Engineer: How does a nanobody grip a patch made largely of prolines and small side chains, with little charge to pair with? The target is a bacterial DUF1805 domain-containing protein.

Target sequence: MSVDLSAFQQVRIELKRPLLMLVGSQGMLACGYLNPATFEKTGEAIAIVSGVSSFEDMRGTVISAVSPAAVALGVTPGMTGEEALQRFV

Starting nanobody: QVQLVETGGGLVQPGGSLRLSCTASGFTFSIYYMTWYRQAPGKQRELVAVILIKDDRTNYTDSVRGRFTISRDNTKNMVYLQMNSLKPEDTAVYYCNVNADDSWGQGTQVTVSS

Predicted complex (target, then binder):
């Protein structure tokens, strides 16, 4: 079942490629502009999907990198963005 | 600087097995997960397997699930990839990585050919 995106803070900023974030209560799914290493020190859960142009693209894209807090929530590289969203809601 | 050294590649017949090894050194950060990637000629590098350091939980890309096993040695900062039932489409240079860091080793060539 697809997660309801209205449960997330949806951030889209128009740059040469859109900067995209879906911010949930437990963590966020973000595009390749963001670096999970930044969130290591803050303890925040983030997972990265690259090459995305819409929130819908993010659901189907394979996660390439995660922060330690995302790992603690069971989110790993190789999962889809949809799988991460289910844990971040 | 993170340094990664991959070994264990070679030429093997279809259905054969290989075990890859990777050593990581020079890091100043905690390692949370280690990964194997591969890159076939003319293709983009793809994730193959991941292992979480805290609890050794693993995940795999679908094309290798059930055939490949990632593991590690807690005492030596080493990660392994056991590759069984090898197929020609597994032919690639295999790379290990830590924490999705930007550092890469030279990789190890795996060739599956009759």
């Amino acid at each position: 079942m697809s997660v309801d995106l209205s449960a997330f803070q949806q951030v889209r900023i128009e740059l040469k490629r859109p900067l995209l974030m879906l911010v949930g209560s437990q963590g966020m799914l973000a595009c390749g502009y963001l670096n999970p290493a930044t969130f290591e020190k803050t303890g925040e859960a983030i997972a990265i999907v690259s090459g995305v142009s819409s929130f819908e693209d993010m659901r189907g894209t394979v996660i390439s990198a995660v922060s330690p807090a995302a790992v603690a929530l069971g989110v790993t590289p190789g999962m889809t963005g949809e799988e991460a969203l289910q844990r971040f809601v | 600087q993170v340094q990664l050294v991959e070994t264990g590649g070679g030429l093997v017949q279809p259905g054969g097995s290989l075990r890859l090894s990777c050593t990581a050194s020079g890091f100043t950060f905690s390692i949370y997960y280690m990964t194997w990637y591969r890159q076939a000629p003319g293709k983009q590098r793809e994730l193959v397997a991941v292992i979480l350091i805290k609890d050794d939980r693993t995940n795999y890309t679908d094309s290798v699930r059930g055939r490949f096993t990632i593991s590690r040695d807690n005492t030596k900062n080493m990660v392994y990839l056991q590759m069984n039932s090898l197929k020609p489409e597994d032919t690639a240079v295999y790379y290990c990585n830590v924490n999705a860091d930007d550092s890469w080793g030279q990789g190890t060539q795996v060739t599956v050919s009759s």

Analyst: On such a surface, close fit and well-placed hydrogen bonds have to do the work. All structures and binding effects here are computed, not measured, and numbering runs sequentially along each chain. The starting nanobody, our working design, has no reliably predicted binding position.

Engineer: Take the binder mutant with Y to P at position 32, V to P at 50 and N to L at 59. Does it reduce predicted affinity?

Analyst: Yes, predicted affinity decreases. Proline restricts the backbone, here in both CDR1 and CDR2, but neither design docks convincingly, so contacts cannot explain the loss.

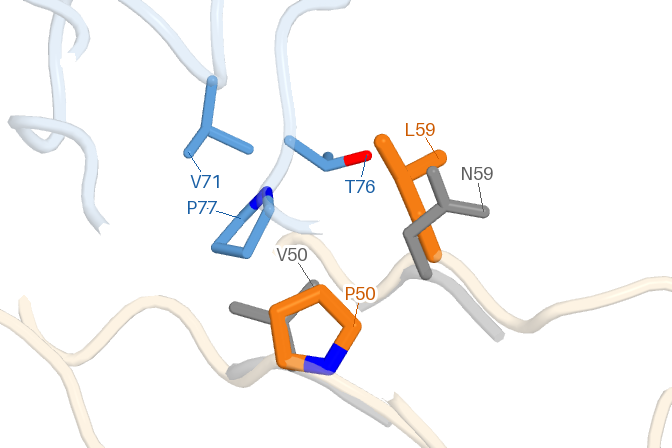
N to L at 59 and V to P at 50 near target V71, T76 and P77, with the old binder overlaid on the new pose, old side chains gray, new ones orange and target residues blue. Dashes in these pictures mark polar contacts in a single prediction; only those that persist from model to model count as bonds in the text.

Engineer: Statement: Y to F at position 32, Y to H at 33 and R to K at 57 would impair recognition. True?

Analyst: True, as predicted. These fairly conservative replacements leave the placement uncertain, and their effects cannot be separated.

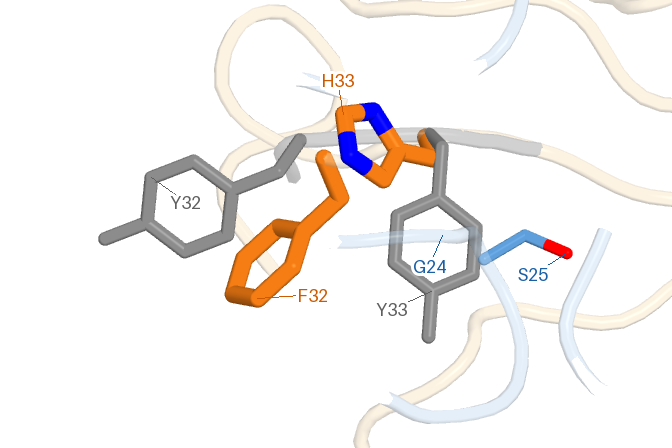
Y to H at 33 and Y to F at 32 near target G24 and S25, with the old binder overlaid.

Engineer: How does binding shift, if at all, with I to T at position 53?

Analyst: Predicted binding shifts downward. This CDR2 side chain becomes smaller and more polar, but there are no dependable contacts to say why that hurts.

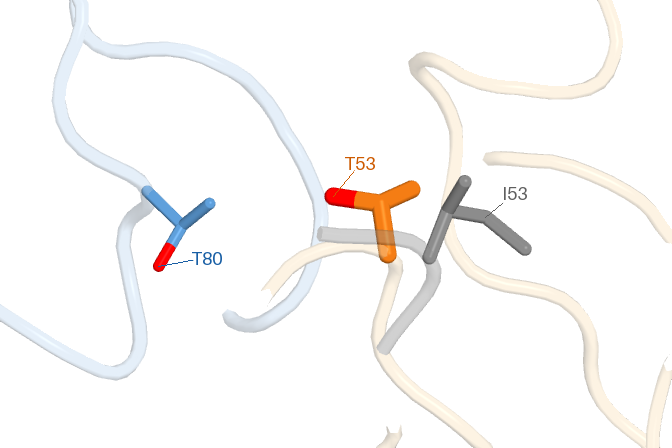
I to T at 53 near target T80, with the old binder overlaid.

Engineer: Categorise Y to T at position 33 with R to S at 57: affinity-enhancing, reducing or neutral.

Analyst: Affinity-reducing, by prediction. A ring and a positive charge give way to small hydroxyl side chains, and the nanobody still finds no definite site.

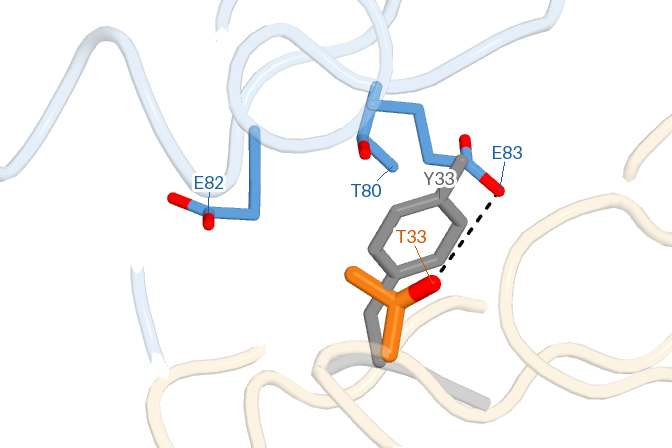
Y to T at 33 near target T80, E82 and E83, with the old binder overlaid.

Engineer: Does Y to R at position 32 reduce affinity?

Analyst: Yes, computed affinity falls. A long, charged side chain in place of the ring leaves the docking unresolved, so the starting sequence remains the working design.

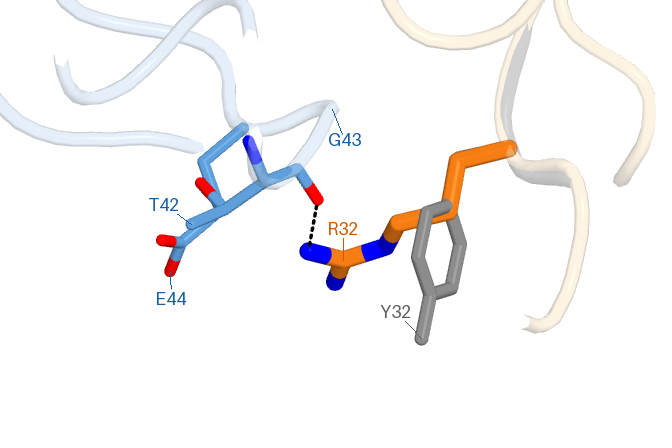
Y to R at 32 near target T42, G43 and E44, with the old binder overlaid.

Engineer: Statement: Y to S at position 32 would impair recognition. True?

Analyst: Not true; predicted recognition improves greatly. A well-defined complex appears, with the binder's S32 against the target's helical P68. I infer that this spot needs a small residue: tyrosine, phenylalanine and arginine may crowd it, while proline may distort the loop. This mutant becomes the working design.

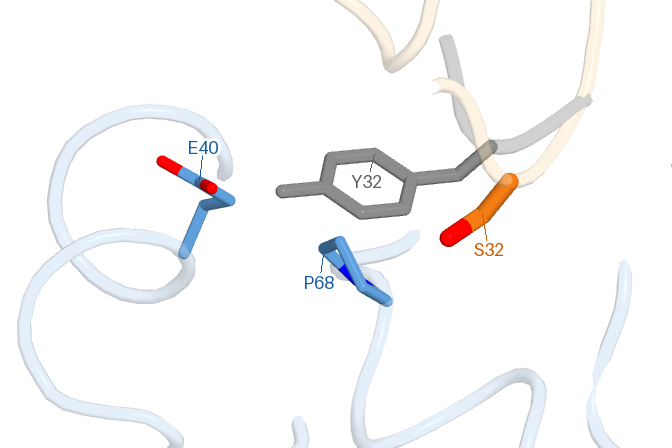
Y to S at 32 beside target E40 and P68.

Engineer: How does binding shift with Y to T at position 33, R to H at 57 and N to L at 59?

Analyst: Sharply downward, in the prediction, and the defined complex is lost. The binder's Y33 hydrogen-bonds to the backbone of target V66 and rests against V66, V71 and P77. Its N59 touches target G78, while R57 has no lasting partner. Threonine may be too short to stand in for the ring, though all three replacements remain suspects.

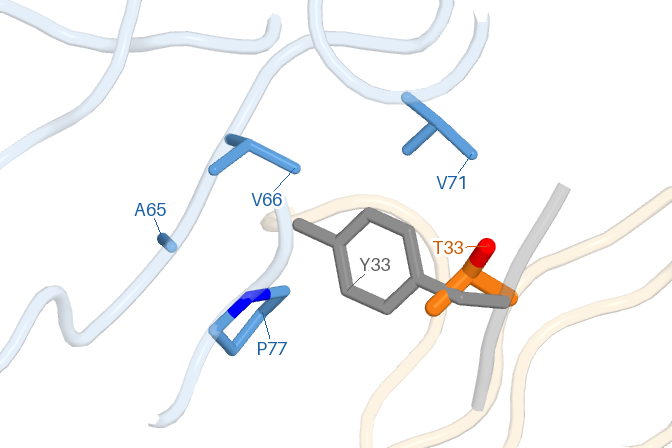
Y to T at 33, overlaid on the earlier pose, with target A65, V66, V71 and P77.

Engineer: Categorise L to Y at position 52 with N to M at 99.

Analyst: Strongly affinity-reducing, as modelled. The binder's L52 lies against target T76, and its N99, in CDR3, grazes V66 and P68. The mutant has no trustworthy placement. Either larger side chain could crowd the interface.

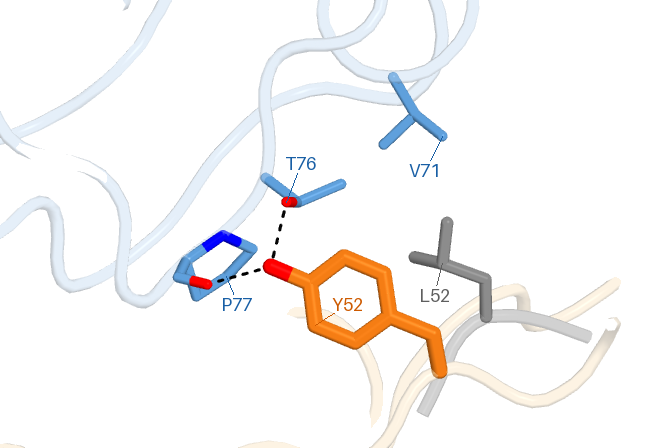
L to Y at 52 near target V71, T76 and P77.

Engineer: Does V to L at position 50, with R to N at 57 and D to N at 102, reduce affinity?

Analyst: Yes, predicted affinity drops steeply, and the docking becomes uncertain. In the working design, V50 fits against target P77, D102 hydrogen-bonds to target N35, and R57 makes no consistent contact. Extra bulk at 50 or the lost charge at 102 could be responsible.

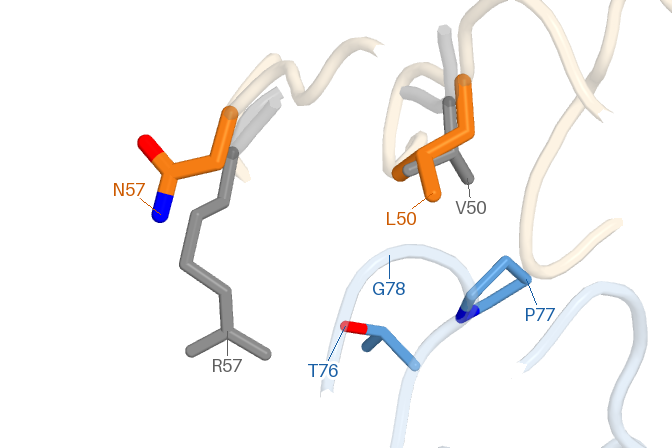
V to L at 50 and R to N at 57 near target T76, P77 and G78.

Engineer: Statement: N to S at position 99 would impair recognition. True?

Analyst: True, predicted recognition is badly impaired, with no settled complex. N99 only brushes target V66 and P68, so its contacts hardly explain this. Its amide may help shape CDR3 in a way that serine cannot, nor perhaps methionine.

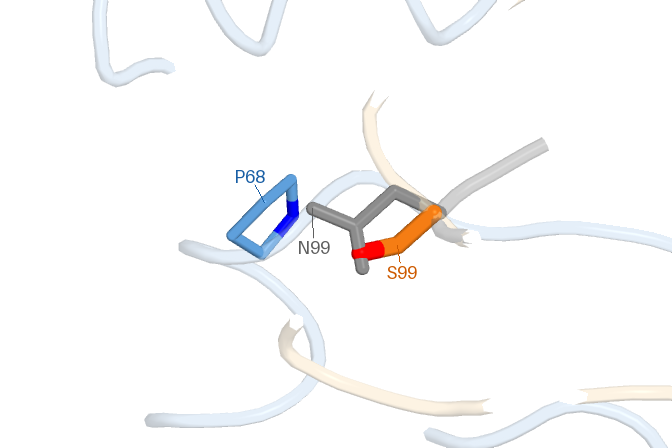
N to S at 99, overlaid on the earlier pose, with target P68.

Engineer: How does binding shift with N to K at position 59 and A to Y at 100?

Analyst: Upward, by prediction. K59 keeps asparagine's contact with target G78 and adds M79, while Y100 keeps alanine's contact with target P36 and adds A65. Both longer side chains cover more surface, so neither gets sole credit. Both enter the working design.

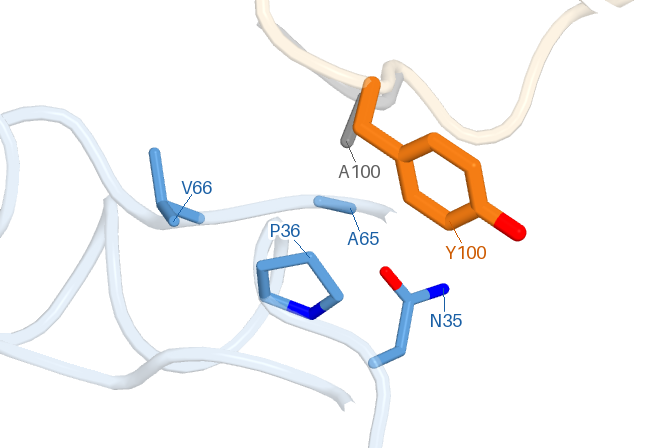
A to Y at 100 beside target N35, P36, A65 and V66.

Engineer: Categorise S to Y at position 32 with D to I at 102.

Analyst: Predicted to be strongly affinity-reducing, with no reliable placement left. Tyrosine restores bulk where S32 lightly touches target P68 and V71, and isoleucine cannot make D102's hydrogen bond to target N35. The earlier single replacement at 32 implicates tyrosine, but both may hurt.

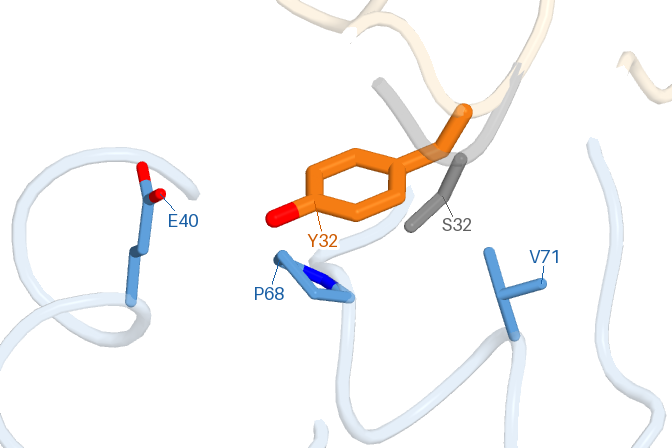
S to Y at 32 near target E40, P68 and V71.

Engineer: Does L to V at position 52 reduce affinity?

Analyst: No, predicted affinity stays about steady. Valine touches target T76 as leucine does, and the binder's S32 settles against target V71. The extra carbon seems dispensable here, but the working design keeps leucine.

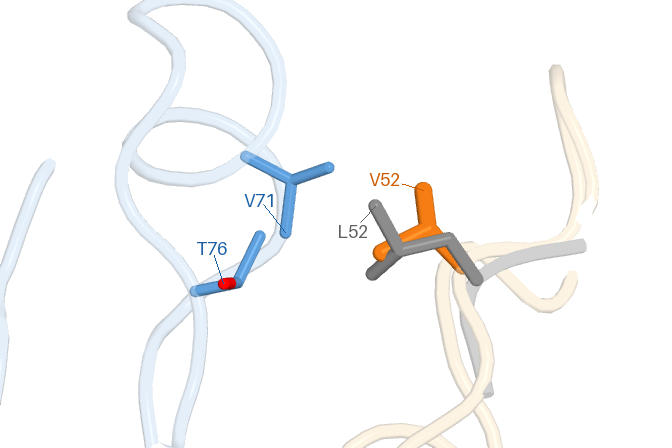
L to V at 52 beside target V71 and T76.

Engineer: Statement: F to L at position 29, Y to H at 33 and Y to A at 100 would impair recognition. True?

Analyst: Not true; predicted recognition improves. L29 rests against target E40, which phenylalanine only skims. H33 preserves the hydrogen bond to the V66 backbone and the contacts with V66 and V71, giving up P77. A100 keeps target P36 but loses A65. Meanwhile, the binder's N99 gains a hydrogen bond to E40 and closer contact with E40 and P68.

Smaller side chains may let the loops seat better, though no replacement is isolated. Histidine at 33 also appears in an earlier losing mutant, but that one has a ring at 32. All three replacements carry forward.

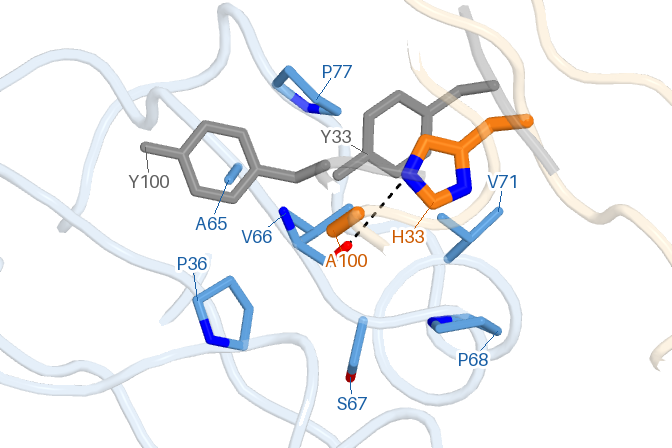
Y to H at 33 and Y to A at 100 with target P36, A65, V66, P68, V71 and P77.

Engineer: How does binding shift with D to Y at position 102?

Analyst: Computed binding shifts downward. D102 hydrogen-bonds to target N35 and touches A37. Tyrosine leans on N35 and P36 without that bond, and the binder's D101 loses contact with target E40. This suggests that nonpolar contact is a poor substitute for the aspartate's hydrogen bond.

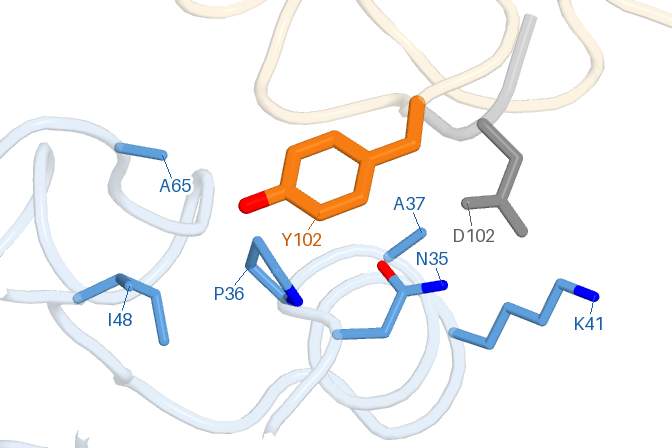
D to Y at 102 with target N35, P36, A37, K41, I48 and A65.

Engineer: Categorise K to S at position 59.

Analyst: Strongly affinity-reducing, in the prediction. K59 now lies against target T76, and with serine the complex is no longer well defined. Serine is shorter than either lysine or the original asparagine, so it may fail to reach this target loop.

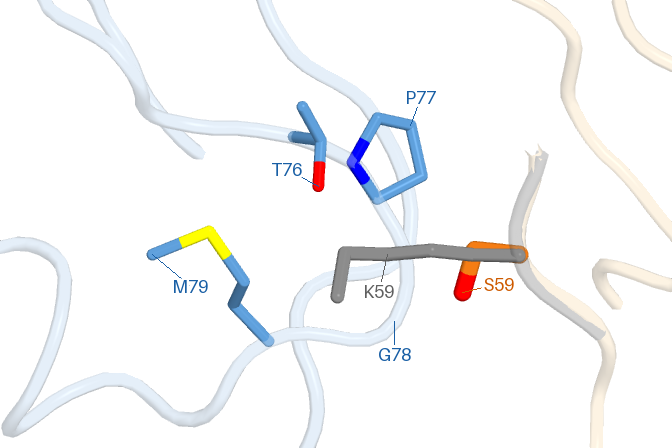
K to S at 59, overlaid on the earlier pose, with target T76, P77, G78 and M79.

Engineer: Does F to R at position 27, with A to R at 100 and D to Y at 101, reduce affinity?

Analyst: Yes, predicted affinity falls heavily, and the placement becomes doubtful. The binder's F27 grazes target E40, A100 touches P36, and D101 sits against E40 despite their like charges. Removing that repulsion and adding arginines sounds attractive, but any benefit is outweighed. Bulk alone at 100 is an unlikely explanation, since tyrosine fits there earlier; the contacts do not settle the cause.

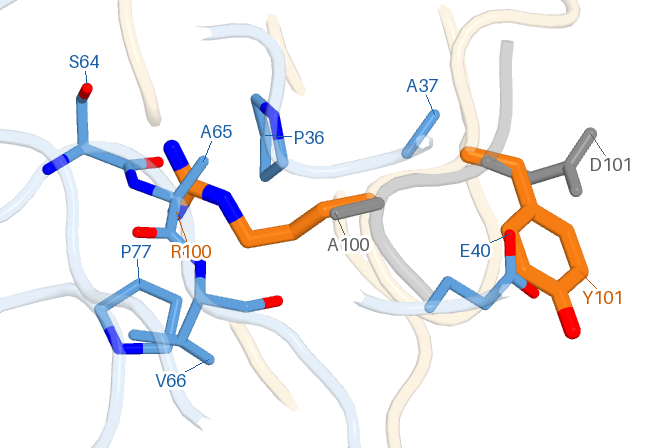
A to R at 100 and D to Y at 101, overlaid on the earlier pose, with target P36, A37, E40 and V66.

Engineer: Statement: L to V at position 52, in the present working design, would impair recognition. True?

Analyst: Not true; predicted recognition improves. Leucine touches target T76, whereas valine now meets V71, a good nonpolar match, and the binder's K59 gains contact with target M79. The same replacement is neutral earlier, so its value apparently depends on the changes at 29, 33 and 100. Valine is kept.

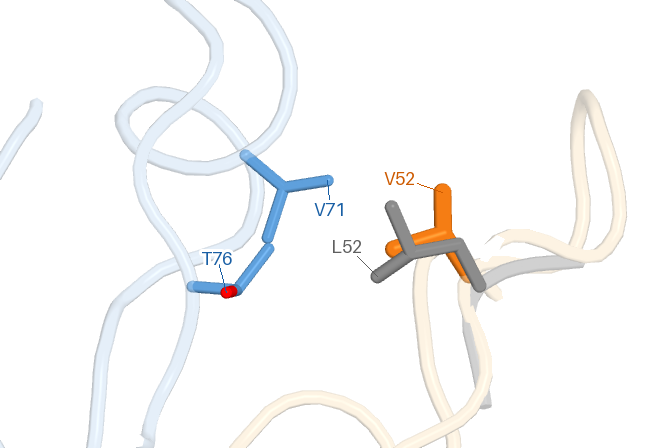
L to V at 52 with target V71 and T76.

Engineer: Which design comes out best overall?

Analyst: That last mutant, with a confidently modelled interface and far better predicted binding than the start. It carries F to L at 29, Y to S at 32, Y to H at 33, L to V at 52 and N to K at 59.

Final nanobody: QVQLVETGGGLVQPGGSLRLSCTASGFTLSISHMTWYRQAPGKQRELVAVIVIKDDRTKYTDSVRGRFTISRDNTKNMVYLQMNSLKPEDTAVYYCNVNADDSWGQGTQVTVSS

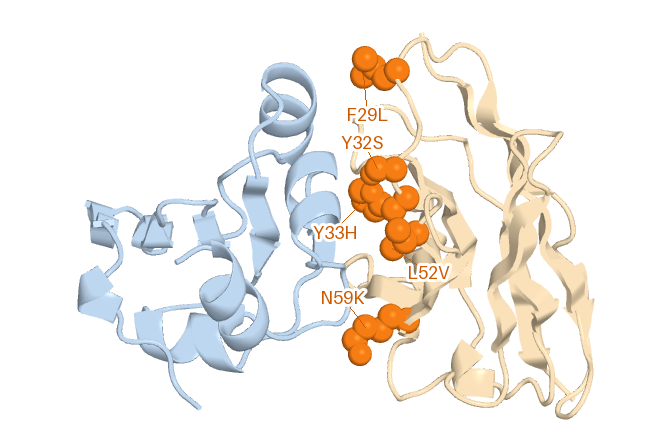
The whole final complex, with the target pale blue, the binder pale orange and side chains that differ from the start as orange spheres.

Engineer: What does this target want from a binder?

Analyst: The predictions favor compact side chains and a few hydrogen bonds. In CDR1, that means a small serine at 32 against target P68, leucine at 29 against E40, and a hydrogen-bonding ring at 33 for the V66 backbone. In CDR2, valines at 50 and 52 meet target P77 and V71, while a long lysine at 59 reaches G78 and M79. In CDR3, N99 bonds to target E40, D102 bonds to N35, and alanine suffices at 100 against P36. The binder's framework also contributes, through Y37 bonding to the target's S64 backbone and L47 touching P77, though neither is varied.

The predictions argue against bulk at 32, serine at 59 or 99, and tyrosine at 102. Enlarging 50 or 52 and putting arginines near target E40 also look unfavorable, but that evidence comes only from combined replacements.